User: The target is a bacterial Holliday junction resolvase: MGGQMSRRKGARFERWLVHRFREAMPDGDVRRGLQSRGGEEVPDVDAPPFWVEAKRGRKPNIRGALRQVIEAAPPGRIPIAVVRDDRAEPHVTLTLDDFLDLVAEWWALRSR

The starting antibody Fv, numbered sequentially along each chain, is: VH: QITLKESGPTLVKPTQTLTLTCTVSGFSLSTGLIHWIRQPPGKALEWLGVIARLDRLFYNAAFMSRLTITKDNSKNQVVLTMNNMDPVDTATYYCARLDRLTGTFIYWGQGTLVTVSS VL: DIQMTQSPSSLSASVGDRVTITCKASQDIYYSLAWYQQKPGKAPKLLIYDAKNLFTGVPDRFSGSGYGTDFTFTISSLQPEDIATYFCQQSYNNTYTFGQGTKLEIK

Structure prediction before any mutation:
């Protein structure tokens, strides 16, 4: 597998994700992670409140991506892994507790 | 009903170590993150820090050399330890729960005034 | 570090008046701003999140607006129970910075 081809797929995937998040959150600050400043961790995609790890490739390690983003994310952020196998649709993975926090907020707004 | 309550000493001498305990009810510490925030008399609130997932520690850089935060899930307690107290550290100390979706502190303890003087 | 500057630092108004408080961020924080009410000896109470969204149970005389660096908090018709200190809080980055507050008094 060519390293340059994999990096281009990854960069294209991250830019695509930025567009998709901006569509869902049009007034949000969504961008690709910048080079760290002063040793801070940066995400692959920065989409507050989400801290996004993005993986694209053959047989991507979903559990590894989720663990990586949980370890990296600051406490005020929701760590998510967005993973795409080369021949499949992208999937998002997050912890059950974080998903249920989102469900609770959506449910409260829906009831209004 | 979600509640938070700070407990500990209200008078501390300079150079001593402050230990405050936040006791929570109505939710599990495994699912809710407790932050420590203080307010010096007549001044702005200052965020101090949090113990996060995987027991990761995040502190305000101004205080990080003096702070330790621990938790005990079985006791529903989060403990703040602050070393080398100084009179400028006189403040009301709060524990509060962050809502990560909005970045806001919705649930607060009543606060405890800690006076640092000789 | 994102600094939050409020104005005015204190304000005197009559019951029924429209009250406006502003908050300025030292950098773009988009809509990541909250407004709190704090009465003496009490913990803060959330009023508004994400710049303009009213928190559950908060009277609709309270409102917020703004995006980027300049934010406004308004009480459309001041009530006696609104005597308090009001302050903003940014949630854009991981440091949670608070404004210094505006003390609101009734004439």

Expert: None of these binders has been made or assayed, so all structures and outcomes are predictions.

User: What does heavy L98S do?

Expert: It scores far below the starting design, which remains the reference. Heavy Leu98 in CDR-H3 only grazes target Pro75 and Gly76, yet with serine the antibody cannot be placed reliably. Such faint contacts do not explain the drop; leucine may help hold the loop in shape.

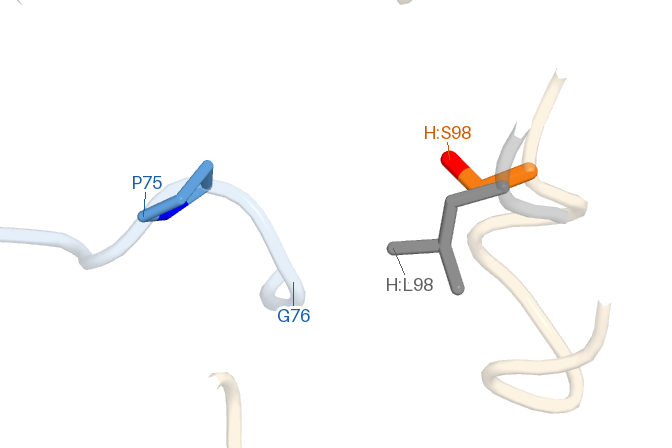
Heavy L98S is shown near target Pro75 and Gly76, with the old side chain gray, the new one orange and target residues blue. Only one of the repeated predictions is pictured each time, with dashes for its possible hydrogen bonds; the text follows the consensus of the predictions, so the two can differ.

User: How about light Y31K?

Expert: This swap is predicted to stabilize the complex and enters the reference. In CDR-L1, light Tyr31 rests against target Gly28. Lysine instead forms a salt bridge with target Asp27 and backbone hydrogen bonds involving Asp27 and Asp29, while light Tyr30 and Tyr67 gain contacts nearby. A positive charge appears to suit this acidic loop.

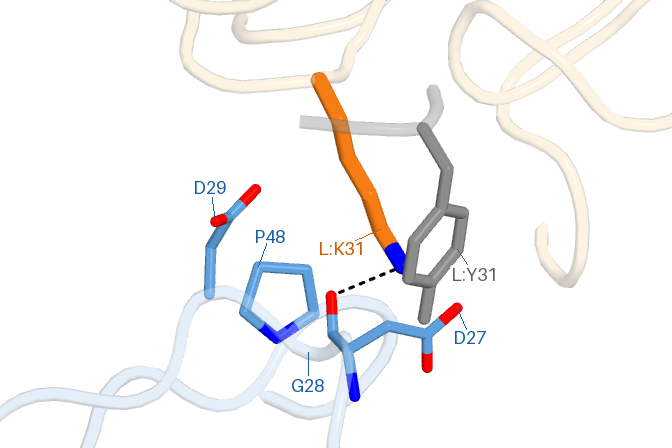
Light Y31K is shown with target Asp27, Gly28 and Asp29.

User: And light Y96L?

Expert: The variant scores below the reference. Light Tyr96 in CDR-L3 brushes target Pro75 and Gly76, whereas leucine makes no lasting contact. The ring may fill space or support neighboring loops.

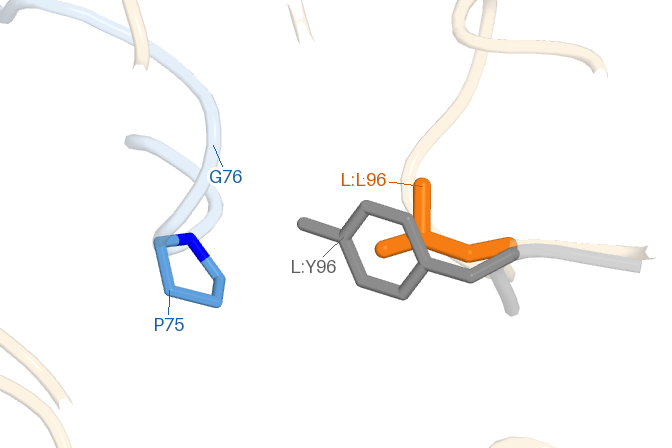
Light Y96L appears beside target Pro75 and Gly76.

User: What happens with light Y92R/N94Y?

Expert: The pair scores above the reference, and both CDR-L3 swaps are kept. Light Tyr92 hardly reaches target Arg77; arginine forms a salt bridge with target Asp46, although it also approaches the positive Arg31 and Arg77. Light Tyr94 lies against target Pro74 and Pro75, as asparagine does. This variant alone cannot divide the credit.

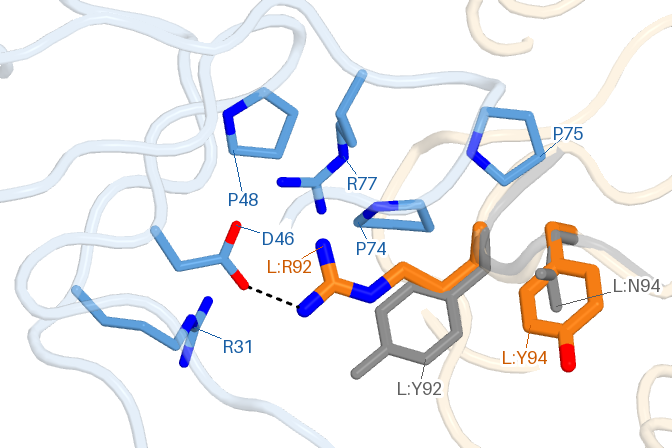
Light Y92R/N94Y is shown with target Arg31, Asp46, Pro74, Pro75 and Arg77.

User: What about heavy L98Q/L101N?

Expert: Together they are predicted to destabilize the complex. Heavy Gln98 turns a faint contact with target Gly76 into packing and a backbone hydrogen bond. Heavy Asn101 keeps leucine's contact with target Glu105 and adds a hydrogen bond. The new bonds may not repay the cost of taking polar groups out of water, though neither swap is isolated.

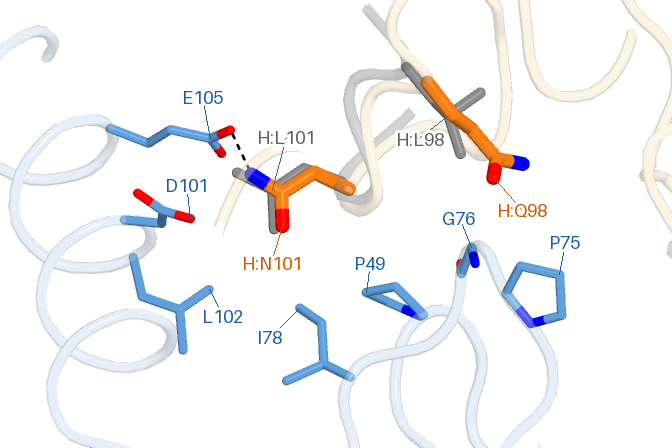
Heavy L98Q/L101N appears with target Gly76, Ile78, Leu102 and Glu105.

User: How does heavy F58L fare?

Expert: It scores below the reference. Both side chains at this CDR-H2 position touch target Pro75, and the variant even gains contacts elsewhere, so the contacts leave the result unexplained. An aromatic face may fit proline better than a branched chain does.

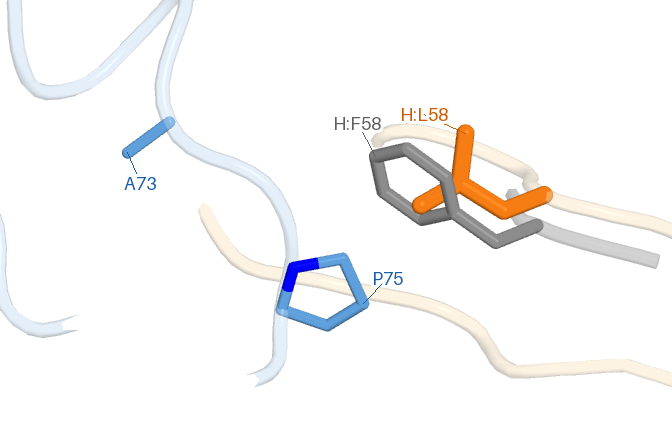
Heavy F58L is drawn beside target Ala73 and Pro75.

User: And heavy R100G?

Expert: Glycine here is predicted to destabilize the complex. Heavy Arg100 in CDR-H3 forms salt bridges with target Asp98 and Asp101, hydrogen bonds to the Arg77 backbone, and lies along Gly76 and Ile78. Glycine leaves only glancing contacts. The site seems to use both arginine's charged tip and its long hydrocarbon stem.

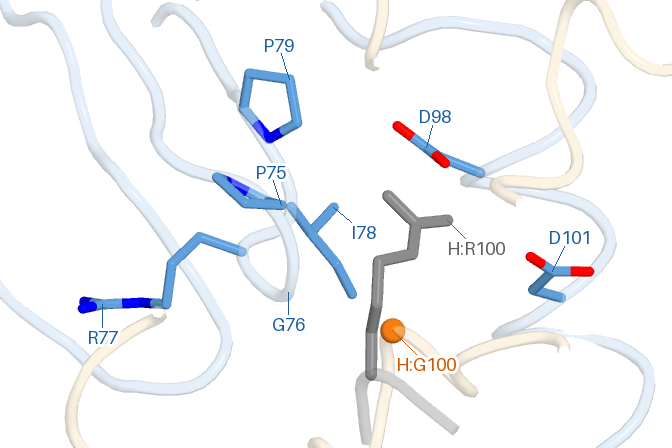
Heavy R100G is shown with target Gly76, Arg77, Ile78, Asp98 and Asp101.

User: What does heavy D99F do?

Expert: It scores above the reference and is carried forward. Heavy Asp99 has no steady partner on the target, while phenylalanine settles against the target helix at Glu105 and Ala108. Heavy Arg97 also gains a salt bridge with target Asp101, though some light-chain contacts go. New packing and less negative charge beside an acidic helix could both contribute.

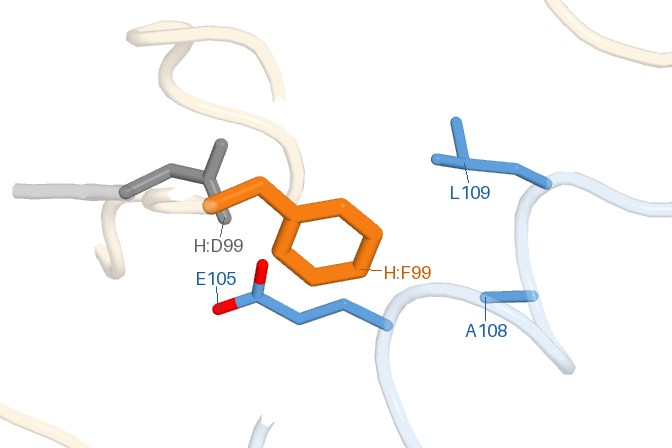
Heavy D99F appears with target Glu105, Ala108 and Leu109.

User: How about heavy F99L/light Y30N?

Expert: This combination scores below the reference. Heavy Leu99 still meets target Glu105 but misses Ala108. Light Asn30 keeps tyrosine's packing against target Asp29 but loses its hydrogen bond to Arg31. Heavy Leu101 and light Thr56 also lose contacts. Either swap could be responsible.

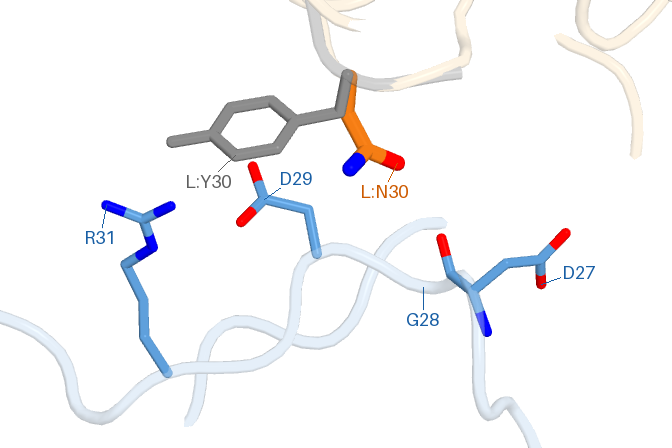
The light Y30N swap is shown with target Asp27, Asp29 and Arg31.

User: What if light Y94N restores the asparagine?

Expert: It scores about level with the reference, so tyrosine stays. Light Tyr94 touches target Pro75; asparagine instead meets Pro74 and Arg77, hydrogen bonding to the latter. This suggests that light Y92R supplies the earlier pair's gain. However, light Arg92 loses both its bridge to target Asp46 and its closeness to Arg77 here, so that bridge does not look essential.

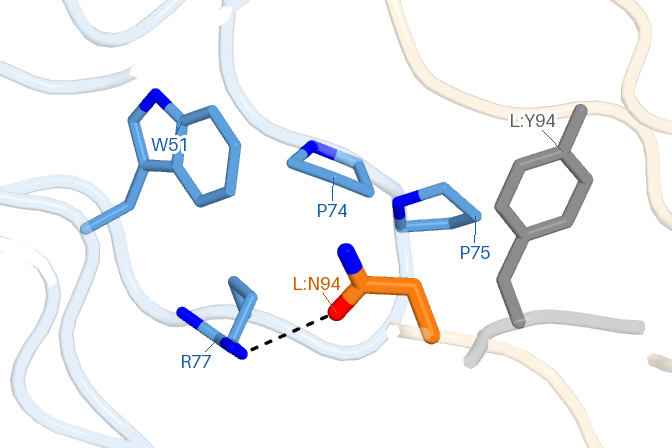
Light Y94N is drawn with target Pro74, Pro75 and Arg77.

User: And heavy L101R?

Expert: The swap is predicted to destabilize the complex. Heavy Leu101 now nestles against target Leu102, Glu105, Trp106 and Leu109. Arginine keeps the backbone hydrogen bond to Glu105 but trades that packing for contact with target Pro49. This largely hydrophobic helix face appears to prefer a nonpolar partner, which also fits the earlier variant containing heavy Asn101.

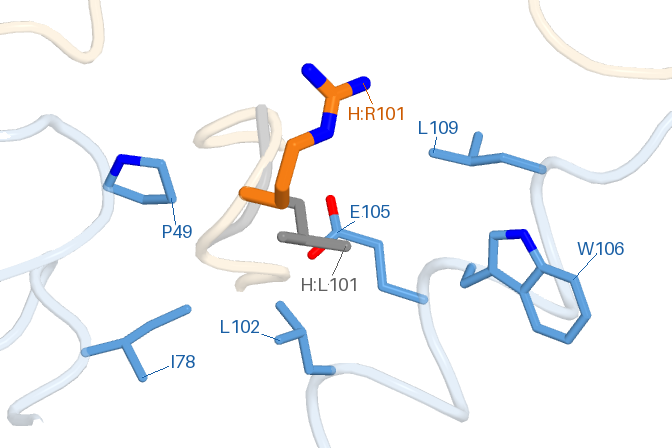
Heavy L101R is shown with target Pro49, Leu102, Glu105, Trp106 and Leu109.

User: What does light Y30N do alone?

Expert: Predicted stability is essentially unchanged, and the reference stands. Asparagine still rests on target Asp29 and hydrogen bonds to it, replacing tyrosine's bond to target Arg31. That points to heavy F99L as the likely cost when the two are combined, perhaps because leucine covers less of the helix.

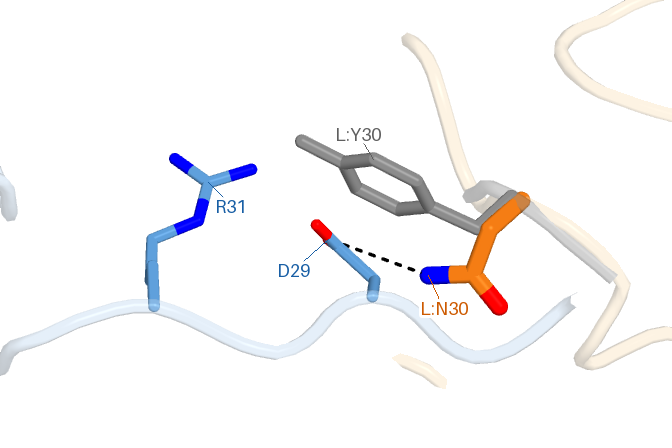
Light Y30N appears beside target Asp29 and Arg31.

User: How does heavy S30G/F58P compare?

Expert: It scores below the reference. Glycine removes a faint contact between heavy Ser30 in CDR-H1 and target Asp97. Heavy Pro58 touches target Pro75 but loses phenylalanine's contact with Pro74, and heavy Arg56 shifts a hydrogen bond from target Glu71 to Ala72. Losing the aromatic ring is a plausible cause given heavy F58L, but either swap could also alter the backbone.

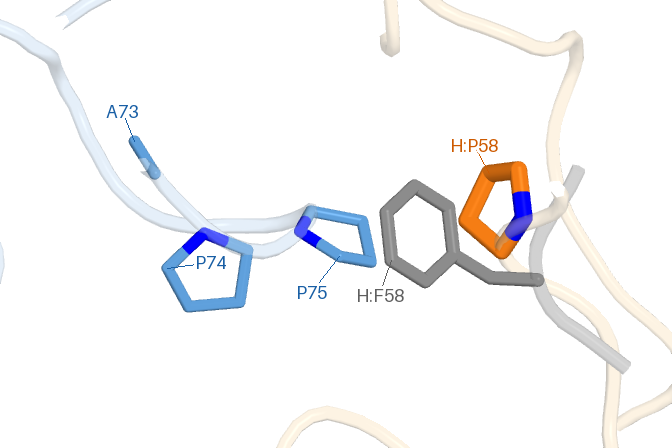
The heavy F58P swap is drawn with target Ala73, Pro74 and Pro75.

User: What about heavy R56K?

Expert: The variant roughly ties with the reference and is not adopted. Heavy Arg56 in CDR-H2 hydrogen bonds to the target backbone at Glu71 and Ala73. Lysine keeps only the Glu71 bond, suggesting that the other adds little.

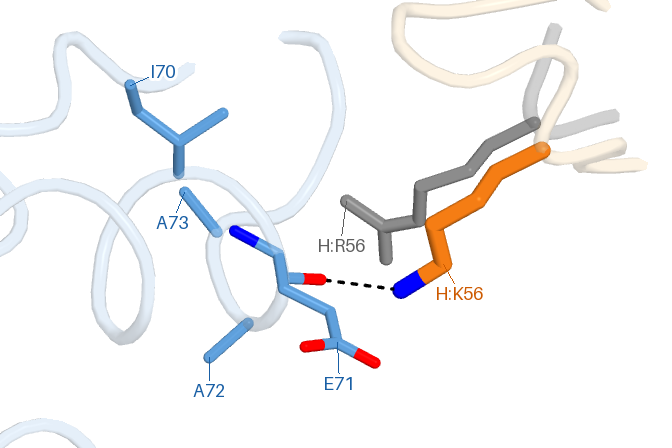
Heavy R56K is shown with target Glu71, Ala72 and Ala73.

User: And heavy S30T/light Y94N?

Expert: It scores on a par with the reference, which stays as it is. Heavy Thr30 lacks serine's slight contact with target Asp97. Light Asn94 again exchanges target Pro75 for Pro74 and a hydrogen bond to Arg77, while light Arg92 loses its bridge to target Asp46. Both swaps seem tolerated.

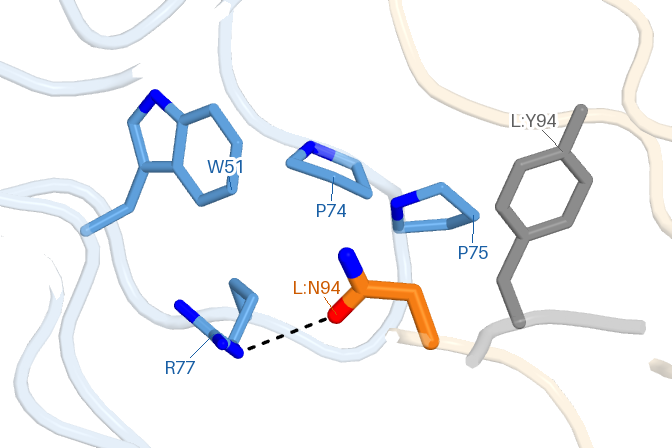
The light Y94N swap appears with target Pro74, Pro75 and Arg77.

User: Which design comes out best overall?

Expert: The one carrying heavy D99F and light Y31K/Y92R/N94Y scores far above the start, with a confidently predicted interface. Its sequence is: VH: QITLKESGPTLVKPTQTLTLTCTVSGFSLSTGLIHWIRQPPGKALEWLGVIARLDRLFYNAAFMSRLTITKDNSKNQVVLTMNNMDPVDTATYYCARLFRLTGTFIYWGQGTLVTVSS VL: DIQMTQSPSSLSASVGDRVTITCKASQDIYKSLAWYQQKPGKAPKLLIYDAKNLFTGVPDRFSGSGYGTDFTFTISSLQPEDIATYFCQQSRNYTYTFGQGTKLEIK

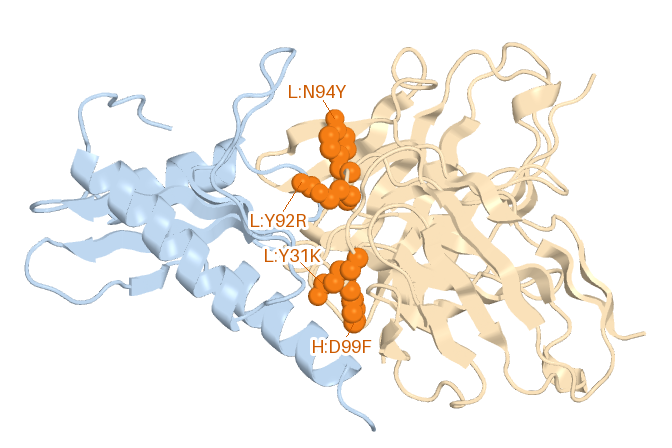
The whole final complex shows the target in pale blue and the binder in pale orange, with side chains that differ from the start as orange spheres.

User: What does this target want from a binder?

Expert: The predictions favor positive side chains facing its acidic patches: heavy Arg100 at target Asp98 and Asp101, light Lys31 at target Asp27, and probably light Arg92 near target Asp29 and Asp46. They also favor nonpolar bulk, with heavy Phe99 and Leu101 covering the target helix from Leu102 to Leu109, and the aromatic heavy Phe58 against target Pro74 and Pro75. Heavy Leu98 and light Tyr96 are worth keeping despite their faint contacts.

There is more freedom at light 30 and 94, where tyrosine and asparagine score alike, and at heavy 56, which accepts arginine or lysine. The predictions argue against shrinking heavy Arg100, replacing the rings at heavy 58, heavy 99 or light 96 with leucine, and putting polar or charged residues at heavy 98, 99 or 101, even where they offer extra hydrogen bonds.